# Side-chain replacements in a nanobody directed at a Pseudomonas thioredoxin domain-containing protein

The target, a thioredoxin domain-containing protein from Pseudomonas, has the sequence: MTLQSVDASTFEAVVLKSSVPVIVLFSDESKKSSKNMTSSLETAAEDQGSKIKVVNKALDKSGPIEKNPAYDVQSAPTTLFFKNGKLERTIVGFYNYSDVFKAWVDELAKA

The starting binder, a nanobody, has the sequence: QVQLQESGGGLVQAGGSLRLSCAASGNISRGVPLGWYRQAPGKEREFVAAIEYSGRPYYADSVKGRFTISRDNAKNTVYLQMNSLKPEDTAVYYCASMNHEYWGQGTQVTVSS

Predicted structure:
Amino acid sequence: MTLQSVDASTFEAVVLKSSVPVIVLFSDESKKSSKNMTSSLETAAEDQGSKIKVVNKALDKSGPIEKNPAYDVQSAPTTLFFKNGKLERTIVGFYNYSDVFKAWVDELAKA
Amino acid sequence: QVQLQESGGGLVQAGGSLRLSCAASGNISRGVPLGWYRQAPGKEREFVAAIEYSGRPYYADSVKGRFTISRDNAKNTVYLQMNSLKPEDTAVYYCASMNHEYWGQGTQVTVSS
Repeated sequence: MTLQSVDASTFEAVVLKSSVPVIVLFSDESKKSSKNMTSSLETAAEDQGSKIKVVNKALDKSGPIEKNPAYDVQSAPTTLFFKNGKLERTIVGFYNYSDVFKAWVDELAKA
Repeated sequence: QVQLQESGGGLVQAGGSLRLSCAASGNISRGVPLGWYRQAPGKEREFVAAIEYSGRPYYADSVKGRFTISRDNAKNTVYLQMNSLKPEDTAVYYCASMNHEYWGQGTQVTVSS
């Protein structure tokens, strides 16, 4: 299973202007914790279906999205929740898709 | 270095109450909830309750209405009030960070019929 990818040029259209909530994973394929978080988010995407959009962005520490003071993404994995173009939650590090993290995703997915 | 230390376990009769404490030393990110897992003999470890730094709680269905989690951020301490205890609540209770990074040594809770 492969999450849709976004980059700096597509971020506004895919994430900020989305009609459904969006989960953005800032990832680094060389890190085990980032691979584990990718797996958790693939499971979340399967569980939630069309209620949310889950996308991957390769971390670029010098990039305009990561350096935006509102987001300030400094490490992988970092996961941002967006709803109606607004940042709702920042999650640093790996979580399994269960318990608290599942509750956070369920909450985001609510209408 | 983060250390989690549980206390308050023990033996109690069914219907009774216990209060567990978890003192955290060191720095845990405020974005990482703290809480409790438990493991009964011969069973897999299971989620019990968690609480965010803001005080928002989460509970497993099996303990809703009977257990209350709370925290005192000034003392860096999390509490689990366990009421209406049942023999099936018997387990070792572990304080943990919800990203699974830090775990306490566990405290035994035994509920006799």

The site comprises a helical face of the target bearing Val100, Ala103, Trp104 and Glu107, the strand residue Arg89, and a loop that includes Tyr95 and Asp99. The starting binder meets it with its three complementarity-determining regions (CDRs) and with framework Phe47, which rests against target Asp99 and Val100. Residues are numbered sequentially along each chain, not by an antibody scheme.

All structures and binding effects described here are computed estimates that await experimental confirmation. Each mutant is built on, and compared with, the best design so far, termed the baseline.

## Val32Leu and Tyr58Met

Together, Val32Leu and Tyr58Met in the binder are predicted to weaken binding. In CDR2, Tyr58 lies against target Val100 and Ala103 and hydrogen-bonds to Trp104. Methionine keeps the nonpolar contacts but loses the hydrogen bond. In CDR1, leucine only grazes target Tyr95, as valine does. The cost cannot be assigned to either replacement alone, and neither is kept.

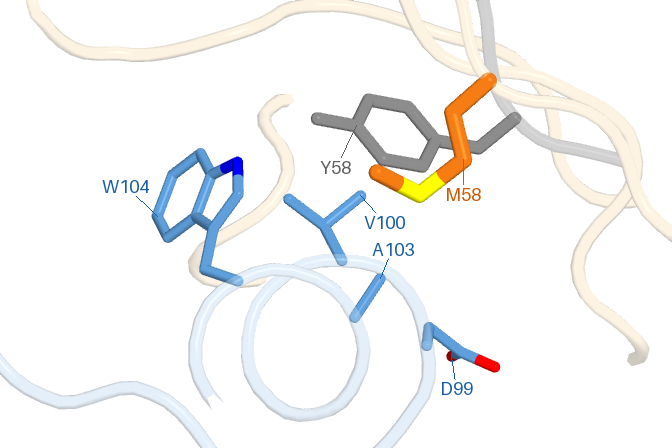
Tyr58Met beside target Asp99, Val100, Ala103 and Trp104, with the old side chain in gray, the new one in orange and target residues in blue. These views use one predicted model apiece and draw its polar contacts as dashes; the discussion ignores those that don't recur across predictions.

## Tyr58Val and Asn99Ile

Against the baseline, the mutant carrying Tyr58Val and Asn99Ile is expected to lose heavily on binding. It has no reliably modelled pose, so its contacts are unknown. Valine has much less reach toward the target helix than tyrosine, while isoleucine puts a branched hydrocarbon where the CDR3 amide meets target Tyr95. Either could be responsible, and the starting design remains the baseline.

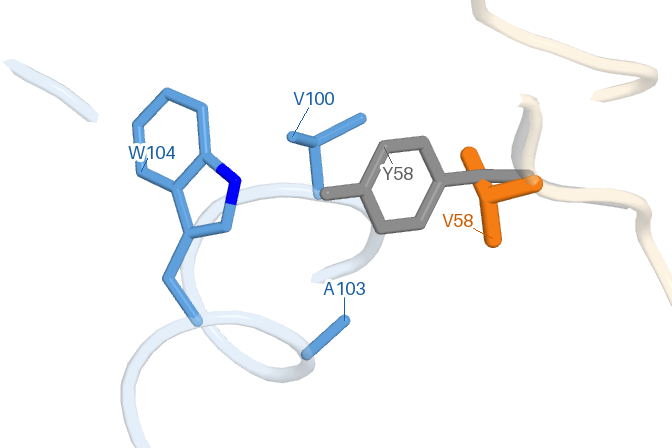
Tyr58Val laid onto the baseline pose, with target Val100, Ala103 and Trp104.

## Gly31Asp and Tyr58Pro

The computed effect of Gly31Asp with Tyr58Pro is strongly unfavorable, and the pair is discarded. The binder cannot be placed with confidence. Aspartate introduces a charge where CDR1 glycine skims target Tyr95 and Trp104. Proline removes the ring that covers target Val100 and Ala103, and its constrained backbone may also distort the binder.

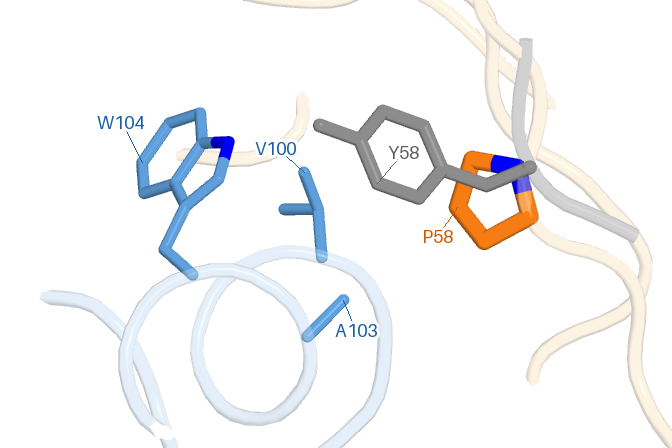
Tyr58Pro with target Val100, Ala103 and Trp104.

## Ala50Val and Tyr58Pro

Combining Ala50Val with Tyr58Pro is predicted to leave the binder far less able to bind. Again no dependable pose emerges, and the baseline stands. Binder Ala50, in CDR2, makes only marginal contact with target Val100, and a branched side chain might crowd that spot. Proline is common to this mutant and the previous one, which casts suspicion on it without isolating its effect.

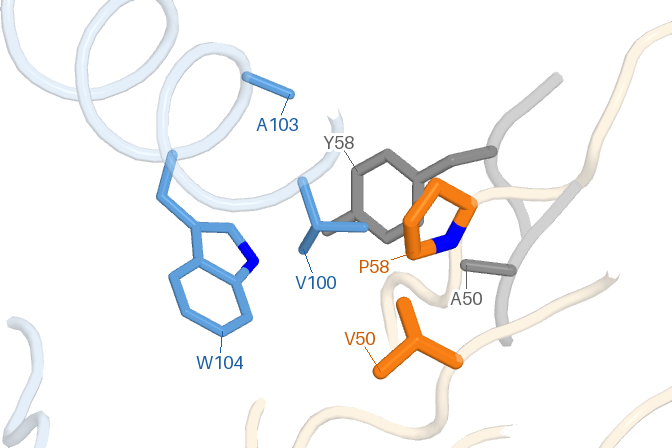
Tyr58Pro and Ala50Val with target Val100, Ala103 and Trp104.

## Pro33Gln and Tyr58Ser

Pro33Gln and Tyr58Ser together greatly weaken predicted binding and are not retained. The position of the binder becomes uncertain. In the baseline, the CDR1 proline rests on target Trp104, a typical pairing of a compact ring with an aromatic face. Glutamine is flexible and polar, and serine offers little to target Val100 and Ala103, so the pair plausibly strips nonpolar cover from the helix.

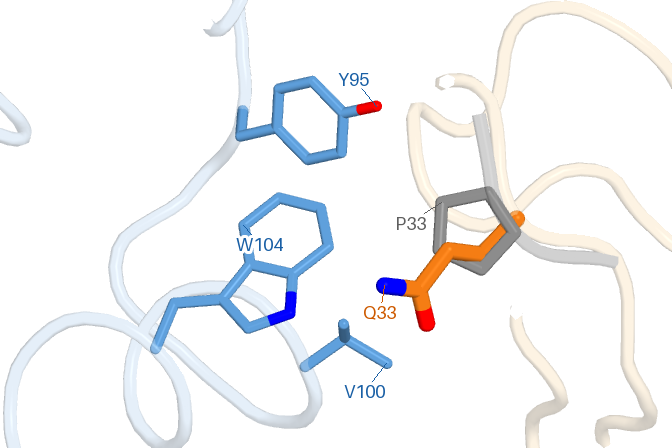
Pro33Gln laid onto the baseline pose, with target Tyr95, Val100 and Trp104.

## Tyr58Ile and His100Gln

The mutant with Tyr58Ile and His100Gln is expected to outperform the baseline on binding. Isoleucine preserves the packing against target Val100 and Ala103 while giving up the hydrogen bond to Trp104, which is therefore dispensable in this setting. In CDR3, glutamine brushes target Asn96 much as histidine does. A branched aliphatic side chain may suit the small hydrophobic residues of the helix, although the two effects are not separated. Both replacements enter the baseline.

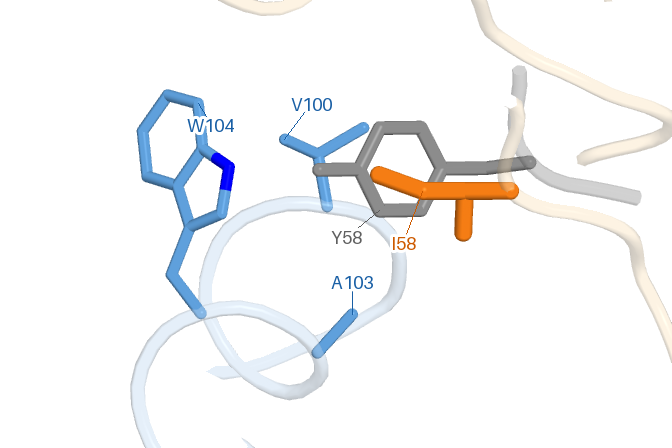
Tyr58Ile with target Val100, Ala103 and Trp104.

## Met98Gly

The predicted effect of Met98Gly on binding is favorable, and it is carried forward. The CDR3 methionine packs against target Val100, whereas glycine only just reaches Val100 and Tyr95. The contacts do not explain the gain. One possibility is that removing the bulk, or freeing the backbone, lets neighboring binder residues settle more comfortably.

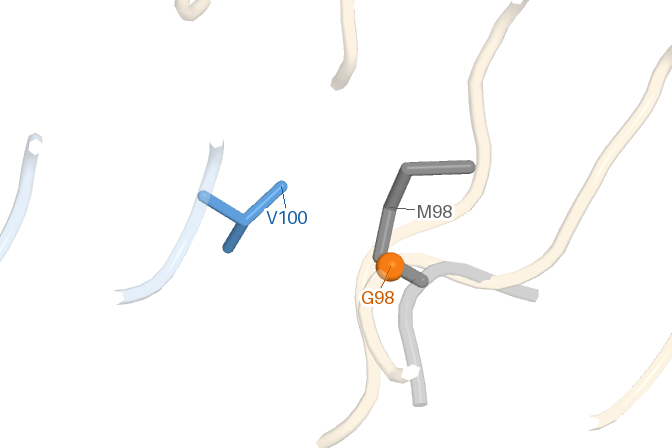
Met98Gly with target Val100.

## Glu52Gly and Arg56Gln

Glu52Gly with Arg56Gln is expected to leave the binder much less able to bind, and neither is adopted. No credible pose is obtained. In the baseline, CDR2 Glu52 forms a salt bridge with target Arg89 and both hydrogen-bonds to and packs against Trp104. Binder Arg56 pairs with target Glu107, although it also lies near the like charge of Arg89. The replacements neutralize both binder positions, probably removing the charge complementarity that orients this loop.

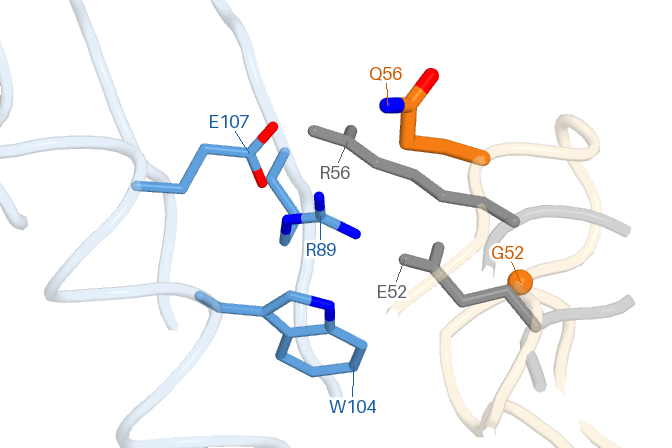
Arg56Gln and Glu52Gly with target Arg89, Trp104 and Glu107.

## Val32Ile

Val32Ile leaves predicted binding essentially as it is. Like valine, and leucine earlier, isoleucine makes only glancing contact with target Tyr95. The position appears too peripheral for an added methyl group to matter, and the baseline keeps valine.

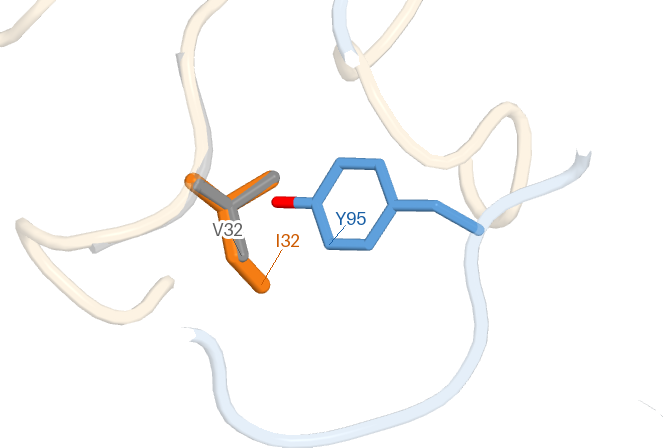
Val32Ile with target Tyr95.

## Ala50Asp and Arg56Lys

Relative to the baseline, Ala50Asp with Arg56Lys is predicted to lose by a wide margin and is set aside. The complex has no trustworthy pose. Lysine conserves the positive charge facing target Glu107, whereas aspartate brings a carboxylate next to the hydrophobic target Val100. Burying that charge is the more plausible liability, though this mutant alone cannot establish it.

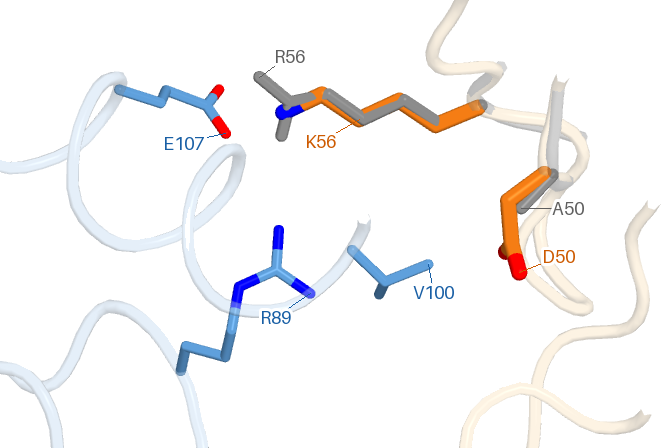
Arg56Lys and Ala50Asp laid onto the baseline pose, with target Arg89, Val100 and Glu107.

## Glu52Leu

The computed effect of Glu52Leu is severely unfavorable, so glutamate stays. This single replacement is enough to leave the pose unresolved. Leucine could in principle lie against target Trp104, but it can neither accept a hydrogen bond from the indole nor pair with target Arg89. Together with the earlier glycine mutant, this suggests that the carboxylate is central to the interface and that hydrophobic bulk is no substitute.

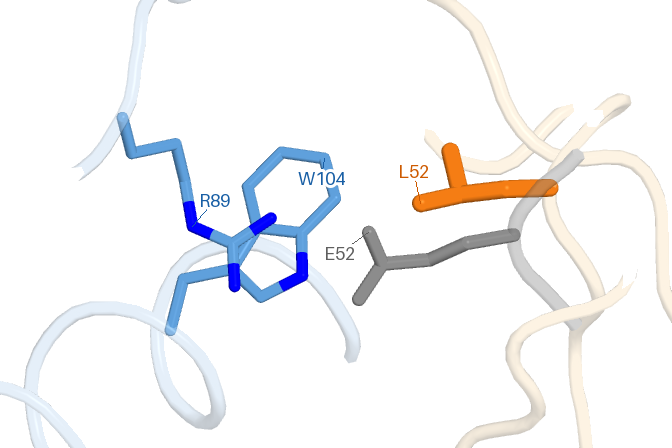
Glu52Leu with target Arg89 and Trp104.

## Arg56Lys and Gln100His

Arg56Lys combined with Gln100His is predicted to make the binder better able to bind. Lysine retains both the salt bridge to target Glu107 and the proximity to Arg89. In the baseline, binder Gln100 now lies at the fringe of target Ser98 and Asp99, and the restored histidine forms a hydrogen bond to Asp99. That bond may contribute, but the credit cannot be divided. The result also points toward aspartate as the problem in the earlier mutant containing Lys56. This pair becomes part of the baseline.

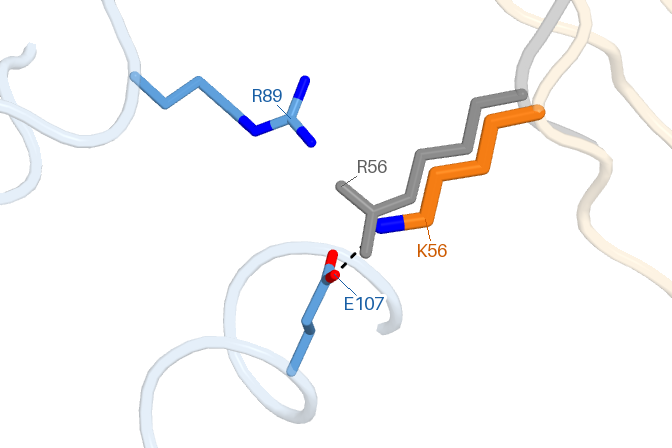
Arg56Lys with target Arg89 and Glu107.

## Ile58Leu

Ile58Leu makes little difference to predicted binding. Leucine covers target Val100 and Ala103 as its isomer does. Elsewhere, binder His100 gains a hydrogen bond to target Asn96, while binder Phe47 loses its packing against target Val100, changes that may offset one another. Isoleucine is retained.

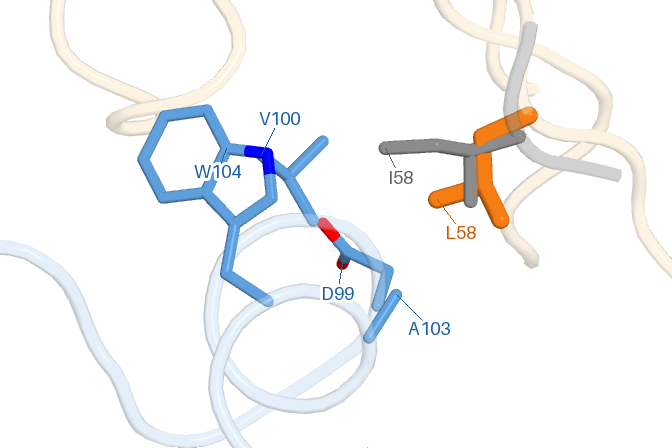
Ile58Leu with target Asp99, Val100, Ala103 and Trp104.

## Gly31Ser and Ile58Tyr

The mutant with Gly31Ser and Ile58Tyr is expected to fall behind the baseline on binding. Serine, like glycine, skims target Tyr95 and Trp104. Tyrosine recovers its hydrogen bond to target Trp104 and packs against that residue and Ala103, but leaves Val100. Covering target Val100 may be worth more than the hydrogen bond, although serine could also carry a cost. Neither replacement is kept.

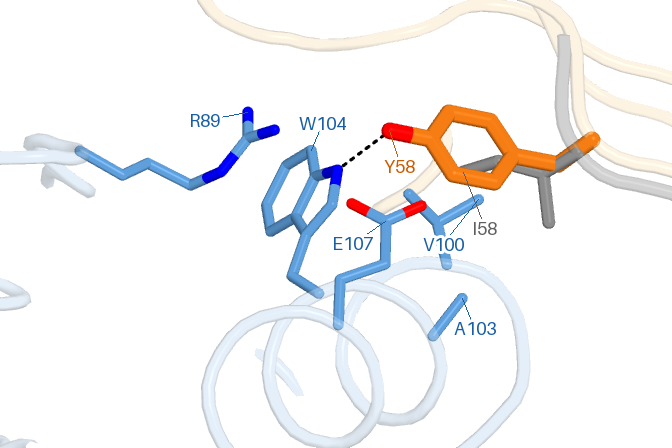
Ile58Tyr with target Arg89, Val100, Ala103, Trp104 and Glu107.

## Gly31Leu and Ile58Val

The predicted effect of Gly31Leu with Ile58Val is unfavorable, and the baseline is unchanged. Leucine extends the light contacts of glycine to target Thr90 and Val92 without packing firmly. The shorter valine still meets target Ala103 but no longer packs against Val100. That loss echoes the preceding mutant, but both also replace binder Gly31, so the explanation remains tentative.

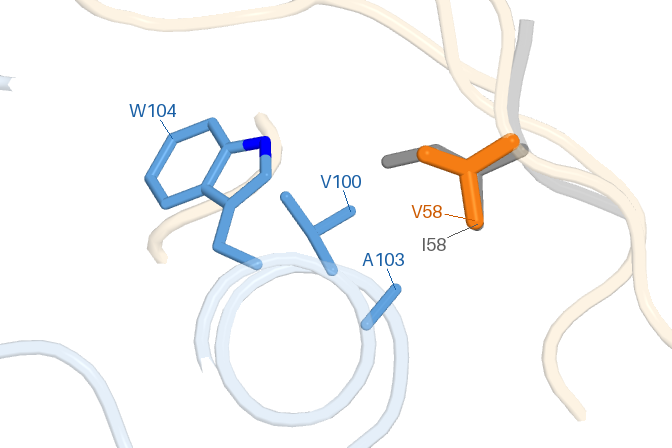
Ile58Val with target Val100, Ala103 and Trp104.

## Asn99Met

Asn99Met is expected to leave the binder far less able to bind, and asparagine stays. Methionine still lies against target Tyr95, and the losses appear elsewhere. Binder Pro33 no longer packs against target Val100, and framework Tyr37 loses both the hydrogen bond and the packing that it makes with target Asp99 in the baseline. The longer, nonpolar side chain may shift how the whole binder sits, even as its own contact survives.

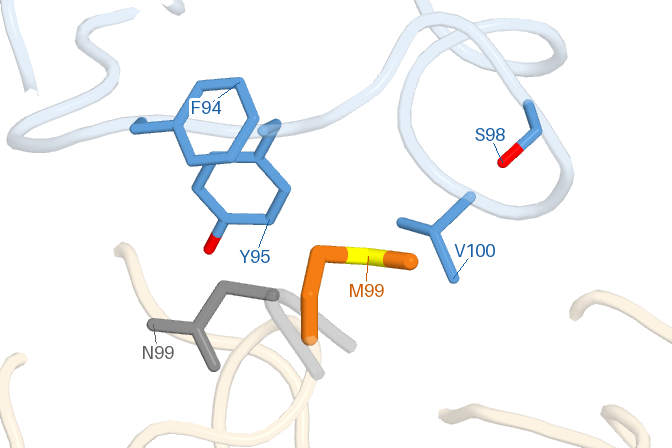
Asn99Met with target Phe94, Tyr95, Ser98 and Val100.

## The resulting design

The best design overall has the sequence: QVQLQESGGGLVQAGGSLRLSCAASGNISRGVPLGWYRQAPGKEREFVAAIEYSGKPIYADSVKGRFTISRDNAKNTVYLQMNSLKPEDTAVYYCASGNHEYWGQGTQVTVSS

It differs from the start by Arg56Lys, Tyr58Ile and Met98Gly, with His100 restored. Its interface is confidently modelled, and it is predicted to bind far better than the starting nanobody.

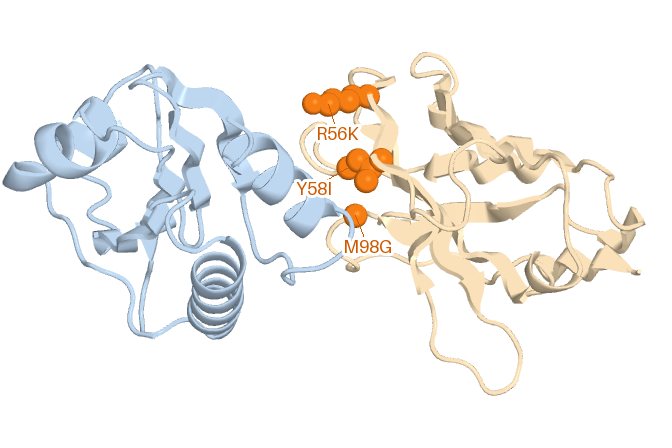
The final complex, with the target in pale blue, the binder in pale orange and the side chains that differ from the start as orange spheres.

## What the target asks of a binder

The predictions favor nonpolar cover for the target helix, flanked by matched polar groups. Binder Pro33 rests on target Val100 and Trp104, and binder Phe47 on Asp99 and Val100. At binder position 58, isoleucine or leucine spans target Val100 and Ala103.

The clearest polar preference is for binder Glu52, which engages target Arg89 and Trp104 together. The modelled interface also pairs a positive charge at binder position 56 with target Glu107, and binder Tyr37 and His100 hydrogen-bond to target Asp99. Within CDR3, the predictions favor glycine over methionine at position 98, and asparagine at position 99 against target Tyr95. Binder position 32 accepts valine or isoleucine about equally.

The replacements most clearly disfavored are leucine at binder position 52 and methionine at position 99. On the weaker evidence of paired replacements, the predictions also argue against proline or small side chains at position 58, bulk or charge at position 50, and replacing Gly31 or Pro33.